The patch of glucose-6-phosphate isomerase covered by this minibinder is a short helix with the loops on either side of it, joined by the edge of a nearby strand. It offers a greasy centre, exposed backbone and a few charged side chains around the rim. The target is a gammaproteobacterial protein, and the sequence used may be a single domain of it.

Target sequence: MNIPVIMPPGVAFQNGHFTAENIINKTTHSGDLVGVFHDEAAWLALPANTPIYQVEMLQSAQGEGELFVGTTHLNPGRVGDEFYMTRGHFHQRREQGEVYIGLRGTGLLLLQDEQGKARLEQVSTGSVHIIPGATAHRLINTGSEVLSTLAVWPTIAGHDYAALAQGFALRVVLQDDKIQAKEVQNG

Starting binder: SMTEYEEKLEELEELMEEAEEIVEEGGDENAKDHLKAFKKMFSEDDDDDFEEKFELFKRFLNILKKRR

Structure prediction before any mutation:
Amino acid sequence: MNIPVIMPPGVAFQNGHFTAENIINKTTHSGDLVGVFHDEAAWLALPANTPIYQVEMLQSAQGEGELFVGTTHLNPGRVGDEFYMTRGHFHQRREQGEVYIGLRGTGLLLLQDEQGKARLEQVSTGSVHIIPGATAHRLINTGSEVLSTLAVWPTIAGHDYAALAQGFALRVVLQDDKIQAKEVQNG
Amino acid sequence: SMTEYEEKLEELEELMEEAEEIVEEGGDENAKDHLKAFKKMFSEDDDDDFEEKFELFKRFLNILKKRR
Repeated sequence: MNIPVIMPPGVAFQNGHFTAENIINKTTHSGDLVGVFHDEAAWLALPANTPIYQVEMLQSAQGEGELFVGTTHLNPGRVGDEFYMTRGHFHQRREQGEVYIGLRGTGLLLLQDEQGKARLEQVSTGSVHIIPGATAHRLINTGSEVLSTLAVWPTIAGHDYAALAQGFALRVVLQDDKIQAKEVQNG
Repeated sequence: SMTEYEEKLEELEELMEEAEEIVEEGGDENAKDHLKAFKKMFSEDDDDDFEEKFELFKRFLNILKKRR
């Protein structure tokens, strides 16, 4: 009796697209991102159905110890002077971490702890990002091509957007033809 | 409680009406499209994110008011 060899889902490392049945796809449009970009006039002027990023996810079992696997495809562009970016969040289950791996494109991963201390990590092909618990995270596309990252995270992690009601401490902009990280003024 | 939920639905209706007035007075087609997207978000019979959607809508209304 031969034991069959099962072909698992695949991911094309060049672009982050899965080859699998029943891939879950979700596109986040500019209209979904109220309060994310600092230039509110520029955001309002962008059509609400403008795609900003797409997430592909494999089907997975849910529960303690189970993992999601997905890729994010973040379009290039800006709203005002701010580069396109993901919404950003803490995990609801604070102790839960996440791993990002850069596949294509270039950008930044903005990480902020619960005390408001922020840091940036360069995202590029092959970069590996260990996002610890209690750390808000936001992907930012500073390049001219789609930025794609592979992520693995616990199915029980959840999202806490409310903890970022005041936003991240840094914003990343193109100013004088240079990528710059600027502290956000409160008030 | 159902009473608190009903009160928030009434508040949402009032805020939606206010947003509609601002958008119609301004004539901005993108602002109209943004408002339409919010209306669709609330109409999808999904209570799981109501509080979050409600707070996001209040922020949107504030953006509209600043541009008046």

Everything reported here, structures and outcomes alike, was computed by a model judging how well the two chains should fit together; nothing was measured, and whether any of these designs binds is unknown.

In the starting model, the binder's second and third helices lay against the target. On helix 2, Asn30 and His34 hydrogen-bonded to target backbone around Leu44 to Leu46, and Phe38 rested on Val34. On helix 3, Phe60, Ile63 and Leu64 covered the target's Trp43 and Leu44, while Glu52 and Lys66 formed salt bridges with Arg87 and Glu40. Each candidate below was compared with the running best at that point.

The first candidate carried L64K, on the binder's helix 3, where Leu64 had lain against the target's Leu44. It underperformed the starting design in silico by a wide margin, and the start remained the running best. The model could not place Lys64 with confidence, so there were no new contacts to read. A likely reason is that a charged side chain is a poor partner for a leucine.

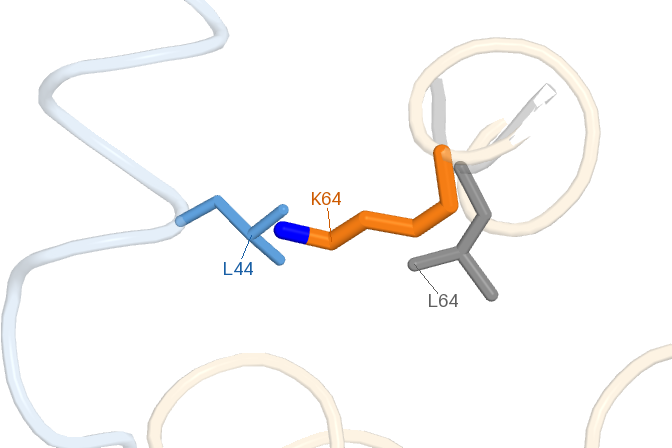
L64K on the binder, with the old side chain in gray, the new one in orange and the target's Leu44 in blue. Throughout, dashed lines are the polar contacts of just the one model drawn; the text follows the consensus of the predictions, so the two can differ.

Next came E52Y, also on helix 3. Glu52 had formed a salt bridge with the target's Arg87 and touched Tyr161. The mutation was predicted to be harmless, neither gaining nor losing noticeably, and was not carried forward. Tyr52 gave up the salt bridge but kept Tyr161, perhaps because one aromatic ring sits comfortably against another.

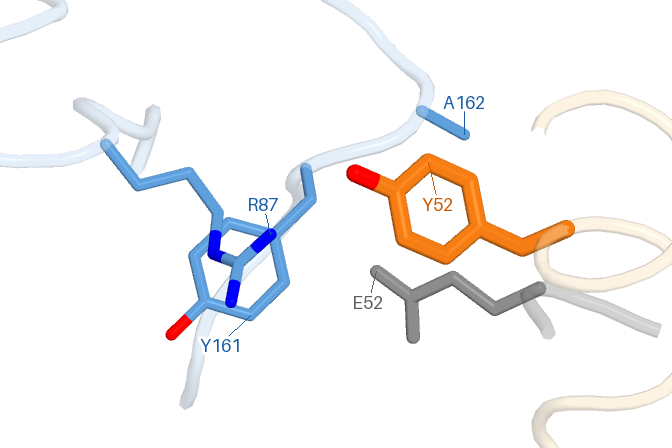
E52Y on the binder, shown with the target's Arg87, Tyr161 and Ala162.

R67I changed a residue near the end of helix 3, where Arg67 had lain over the target's Ala41 and Leu44. This candidate outperformed the start in silico and became the running best. Ile67 kept both contacts and added Glu40. The gain probably reflects a greasy side chain suiting Ala41 and Leu44 better than a charged one.

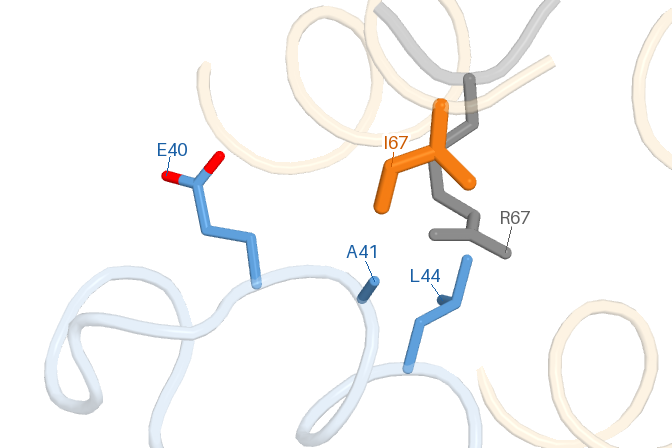
R67I on the binder, shown with the target's Glu40, Ala41 and Leu44.

In N30W, the mutation fell on helix 2. Asn30 had hydrogen-bonded to the backbone of the target's Ala45 and touched Ala45 and Pro47. The candidate was predicted to be severely harmful, so the R67I design stayed in place. Trp30 had no reliable placement in the model. Its bulk may simply have been too much for a spot that had held a small side chain.

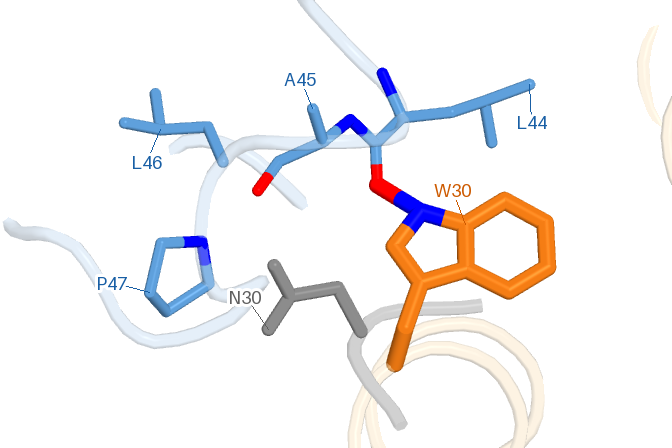
N30W on the binder, shown with the target's Leu44, Ala45, Leu46 and Pro47.

Two mutations then came together, A31D and I67P. Ala31 had touched the target's Leu44, and Ile67 had covered Glu40, Ala41 and Leu44. The pair underperformed the running best by a large margin and was dropped. The binder shifted on the target, neither new residue kept a steady contact, and Asn30 and His34 exchanged some of their hydrogen bonds. Asp31 put a charge near a leucine and Pro67 is a poor helix former, so either could have contributed; the pair cannot say which mattered more.

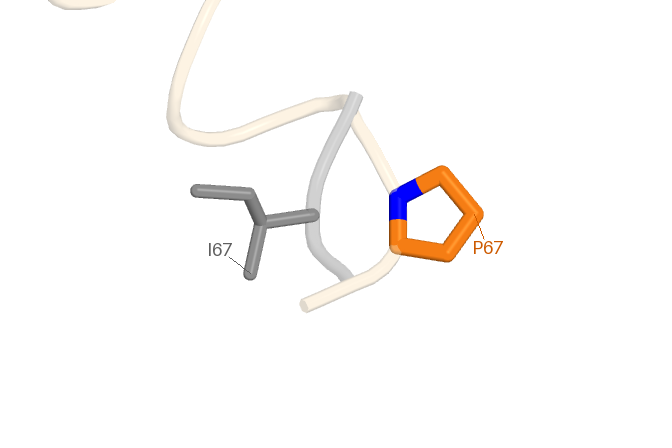
I67P on the binder, with the old binder laid onto the new pose and no target residue close enough to be drawn.

A37Y replaced a small residue on helix 2 that had made only slight contact with the target's Ala48. It outperformed the running best in silico and took its place. Tyr37 hydrogen-bonded with the target's His29 and Asp32 and lay against Gly31, Asp32 and Ala48, while the binder's Asp33 gained a hydrogen bond to the backbone of Ala48. The larger, partly polar side chain probably helped by reaching target residues that alanine could not.

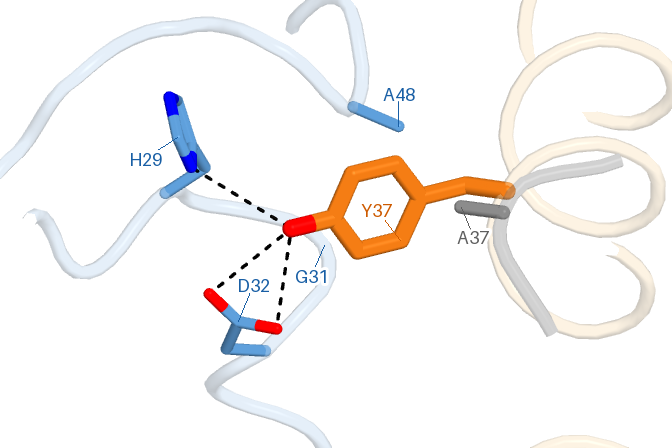
A37Y on the binder, shown with the target's His29, Gly31, Asp32 and Ala48.

The next candidate, A31M, returned to the helix 2 position where alanine met the target's Leu44. It ranked level with the running best, a mutation predicted to be harmless, and was left out. Met31 made less of Leu44 than alanine had, and neighbouring Asn30 touched Leu44 instead but lost its hydrogen bond to the backbone of Ala45. The longer greasy side chain brought no extra contact, which may be why it brought no gain.

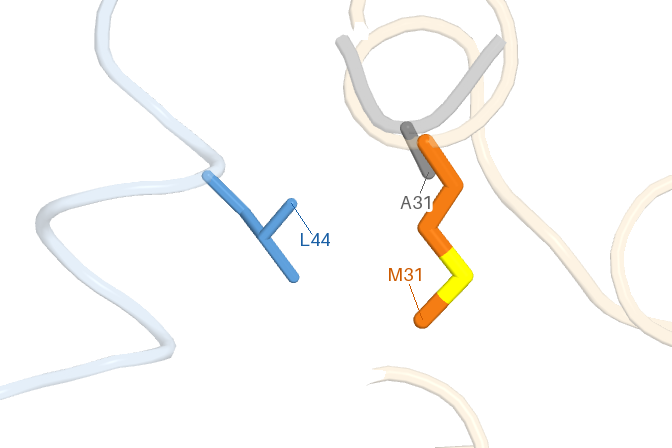
A31M on the binder, shown with the target's Leu44.

With E52Q, the helix 3 residue in a salt bridge with the target's Arg87 lost its charge but kept nearly the same size. In silico the candidate matched the running best, which stayed unchanged. Gln52 made no steady contact with the target. As with E52Y, losing the salt bridge cost little in the prediction, so this pairing at the rim seems to contribute little.

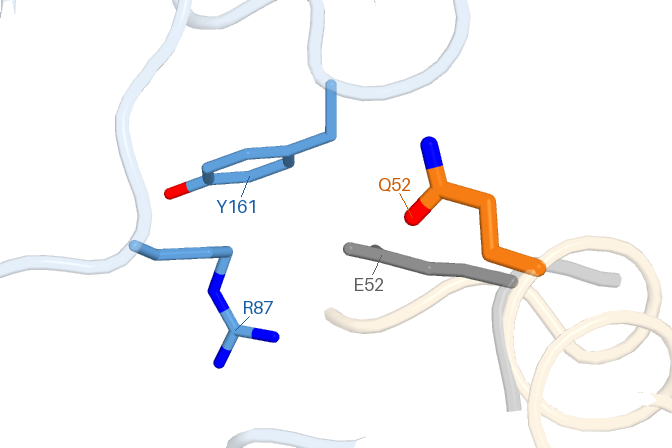
E52Q on the binder, shown with the target's Arg87 and Tyr161.

N30D put an acid in place of the helix 2 asparagine that hydrogen-bonded to the backbone of the target's Ala45. The mutation was predicted to be harmless, with no real change in ranking, and it was not adopted. Asp30 lost the hydrogen bond but touched Leu44 and Ala45. Contacts from the binder's Ala31, Arg59 and Leu64 also dropped out, and the contacts alone do not explain why the ranking held.

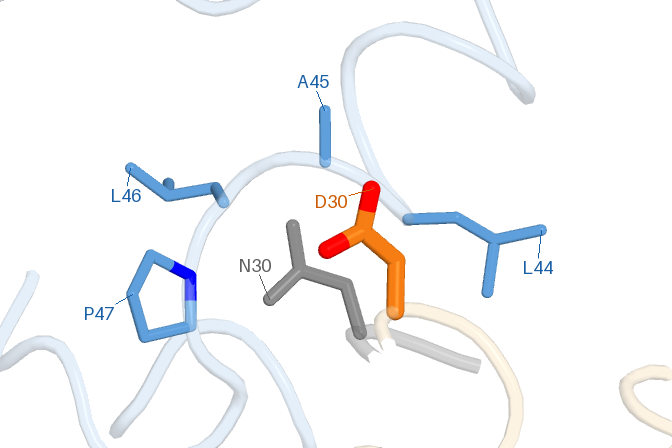
N30D on the binder, shown with the target's Leu44, Ala45, Leu46 and Pro47.

Another pair followed, D33G on helix 2 and L56Q on helix 3. Asp33 had hydrogen-bonded to the backbone of the target's Ala48, and Leu56 had only grazed Val34. Together they outperformed the running best in silico, and both were carried forward. Gly33 kept little more than a brush with Ala48, whereas Gln56 hydrogen-bonded to the backbone of Asp32 and lay against Val34. The new polar contact may account for the gain, but the two mutations were never separated.

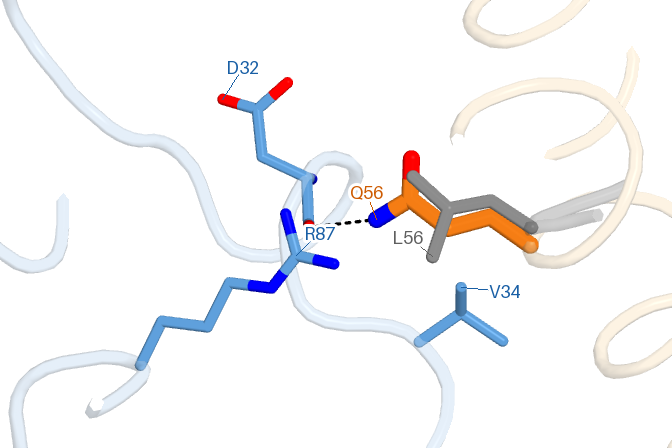
L56Q on the binder, shown with the target's Asp32, Val34 and Arg87.

R59I, on helix 3, removed an arginine that had lain along the target's Val34 and Gly35. The candidate came out even with the running best and was not kept. Ile59 still touched Val34 but no longer Gly35. The greasy contact with Val34 may have made up for what was lost.

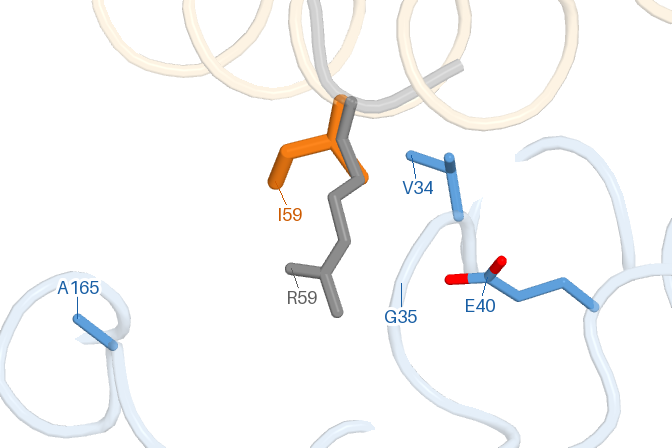
R59I on the binder, shown with the target's Val34, Gly35, Glu40 and Ala165.

D49E and E52D were then tried together. Asp49, in a loop, had made no steady contact with the target, while Glu52 held its salt bridge with Arg87. The pair was predicted to be harmless, and the running best stood. Glu49 still touched nothing steadily, and Asp52 kept the salt bridge. Both changes preserved the negative charge, which fits the lack of effect.

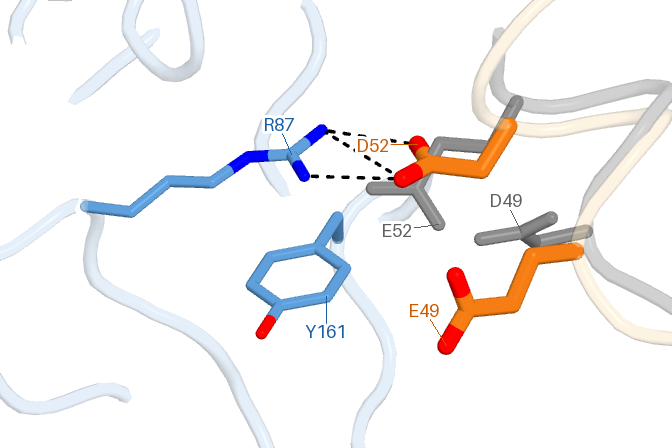
E52D and D49E on the binder, shown with the target's Arg87 and Tyr161.

F38G stripped the aromatic side chain from a helix 2 residue that had covered the target's Val34. This candidate underperformed the running best in silico, a plain loss though not among the most severe, and was discarded. Gly38 made no steady contact, and the binder's Gln56 lost its hydrogen bond to the backbone of Asp32. The likely reason is that glycine has no side chain with which to cover Val34.

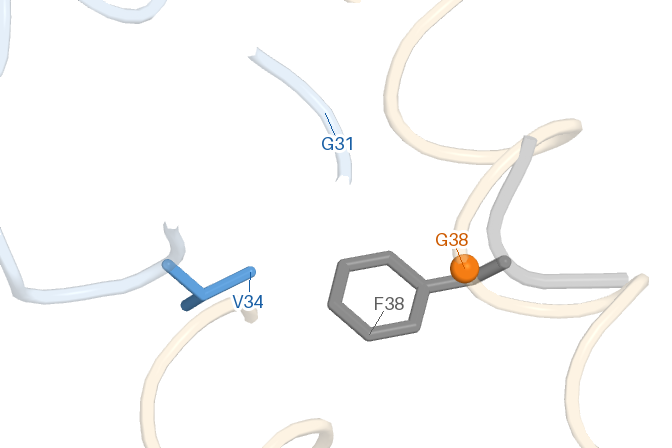
F38G on the binder, shown with the target's Gly31 and Val34.

E52D was also tried alone, again at the salt bridge with the target's Arg87. It ranked about equal to the running best, which was retained. Asp52 kept the salt bridge, and the binder's Gln56 now touched Arg87 as well. The shorter acid still carried the charge that Arg87 can pair with, so little had changed.

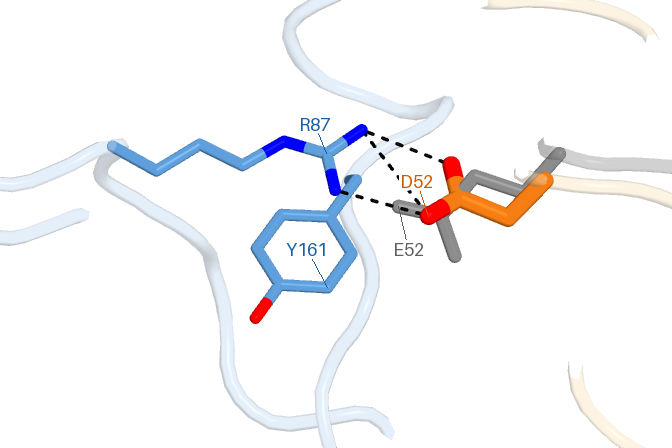
E52D on the binder, shown with the target's Arg87 and Tyr161.

The same E52D was next combined with N30A, which removed the side chain hydrogen-bonded to the backbone of the target's Ala45. Predicted harmless as a pair, the mutations left the running best where it was. Ala30 still touched Ala45 and Asp52 kept its salt bridge, although Arg59 lost its contacts with Val34 and Gly35. It appears that a small residue at position 30 can be tolerated without the hydrogen bond.

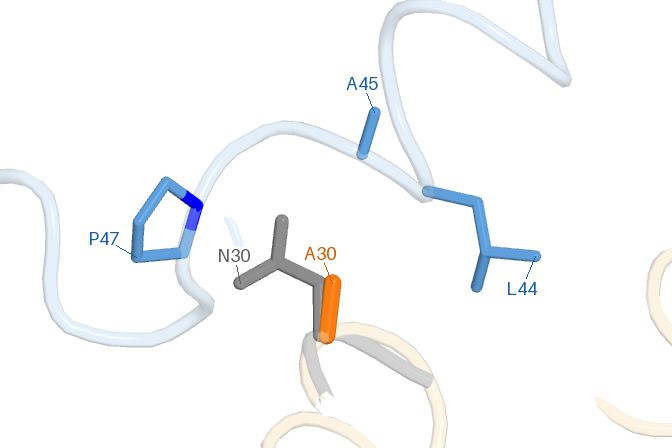
N30A on the binder, shown with the target's Leu44, Ala45 and Pro47.

Y5L lay on helix 1, where Tyr5 had made no steady contact with the target. The candidate was indistinguishable in rank from the running best and was not taken up. Leu5 made no steady contact either, in keeping with a position away from the interface.

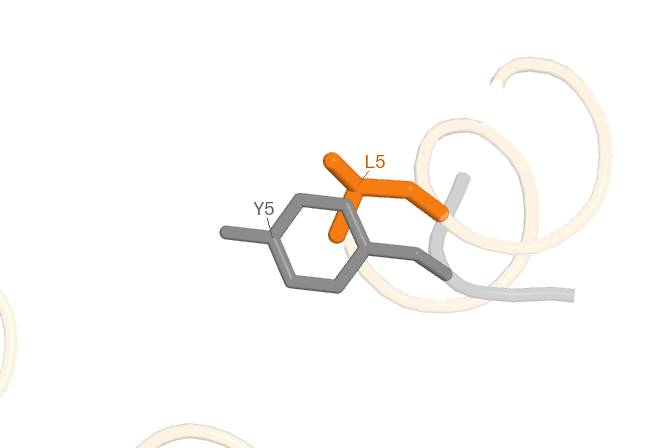
Y5L on the binder, with no target residue close enough to be drawn.

N30D was then tested again, now in the background carrying Gly33 and Gln56, with Asn30 once more hydrogen-bonded to the backbone of Ala45. It too was predicted to be harmless, and the running best was unchanged. Asp30 kept its contact with Ala45 but not the hydrogen bond, much as in the earlier background.

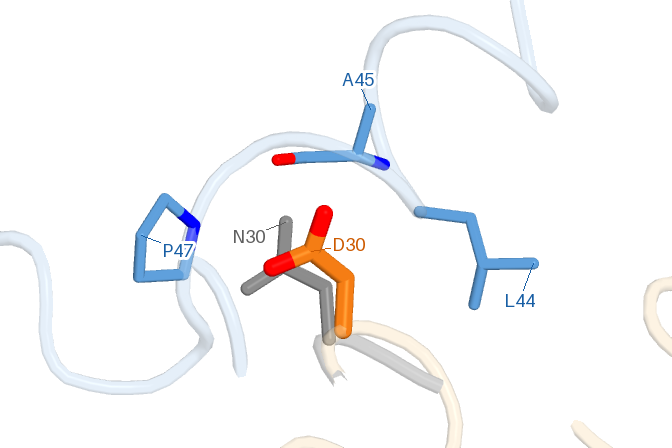
N30D on the binder, shown with the target's Leu44, Ala45 and Pro47.

The overall best was therefore the candidate that introduced D33G and L56Q, on top of R67I and A37Y. It was predicted to be far better than the start, with a confidently modelled interface.

Final binder: SMTEYEEKLEELEELMEEAEEIVEEGGDENAKGHLKYFKKMFSEDDDDDFEEKFEQFKRFLNILKKIR

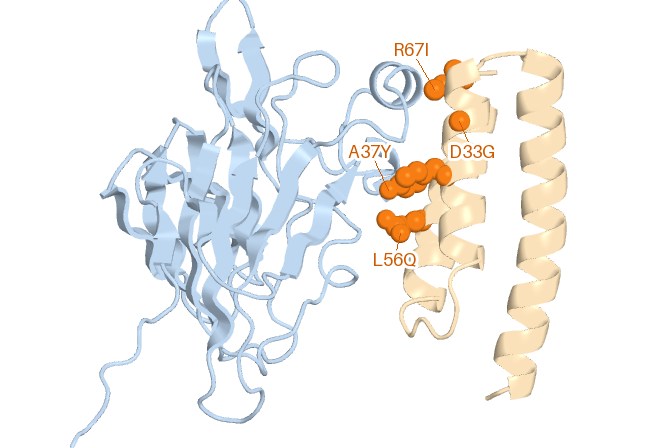
The whole final complex, with the target in pale blue, the binder in pale orange and the side chains that differ from the start as orange spheres.

What the predictions favor for this target is a greasy core with polar contacts around it. Opposite the target's Ala41 and Leu44, binder positions 64 and 67 call for greasy side chains: lysine at 64 was heavily penalized, and isoleucine at 67 improved on arginine. Proline at 67 is best avoided, though it was tried only alongside A31D. Position 38 needs bulk over Val34, as its glycine variant showed. Position 37 rewards a large side chain that can also hydrogen-bond, as tyrosine did with His29 and Asp32. Glutamine at 56 looks useful for reaching the backbone of Asp32, with the reservation that it arrived together with D33G.

Other positions are more forgiving. Position 30 accepted asparagine, aspartate or alanine but not tryptophan, so it should stay small. Position 31 tolerated methionine, while aspartate there remains suspect. Position 52 accepted every replacement tried, with or without the salt bridge to Arg87, and position 59 accepted isoleucine. His34, Phe60, Ile63 and Lys66 also make contacts in the final model, but none was varied, so their importance is still an open question.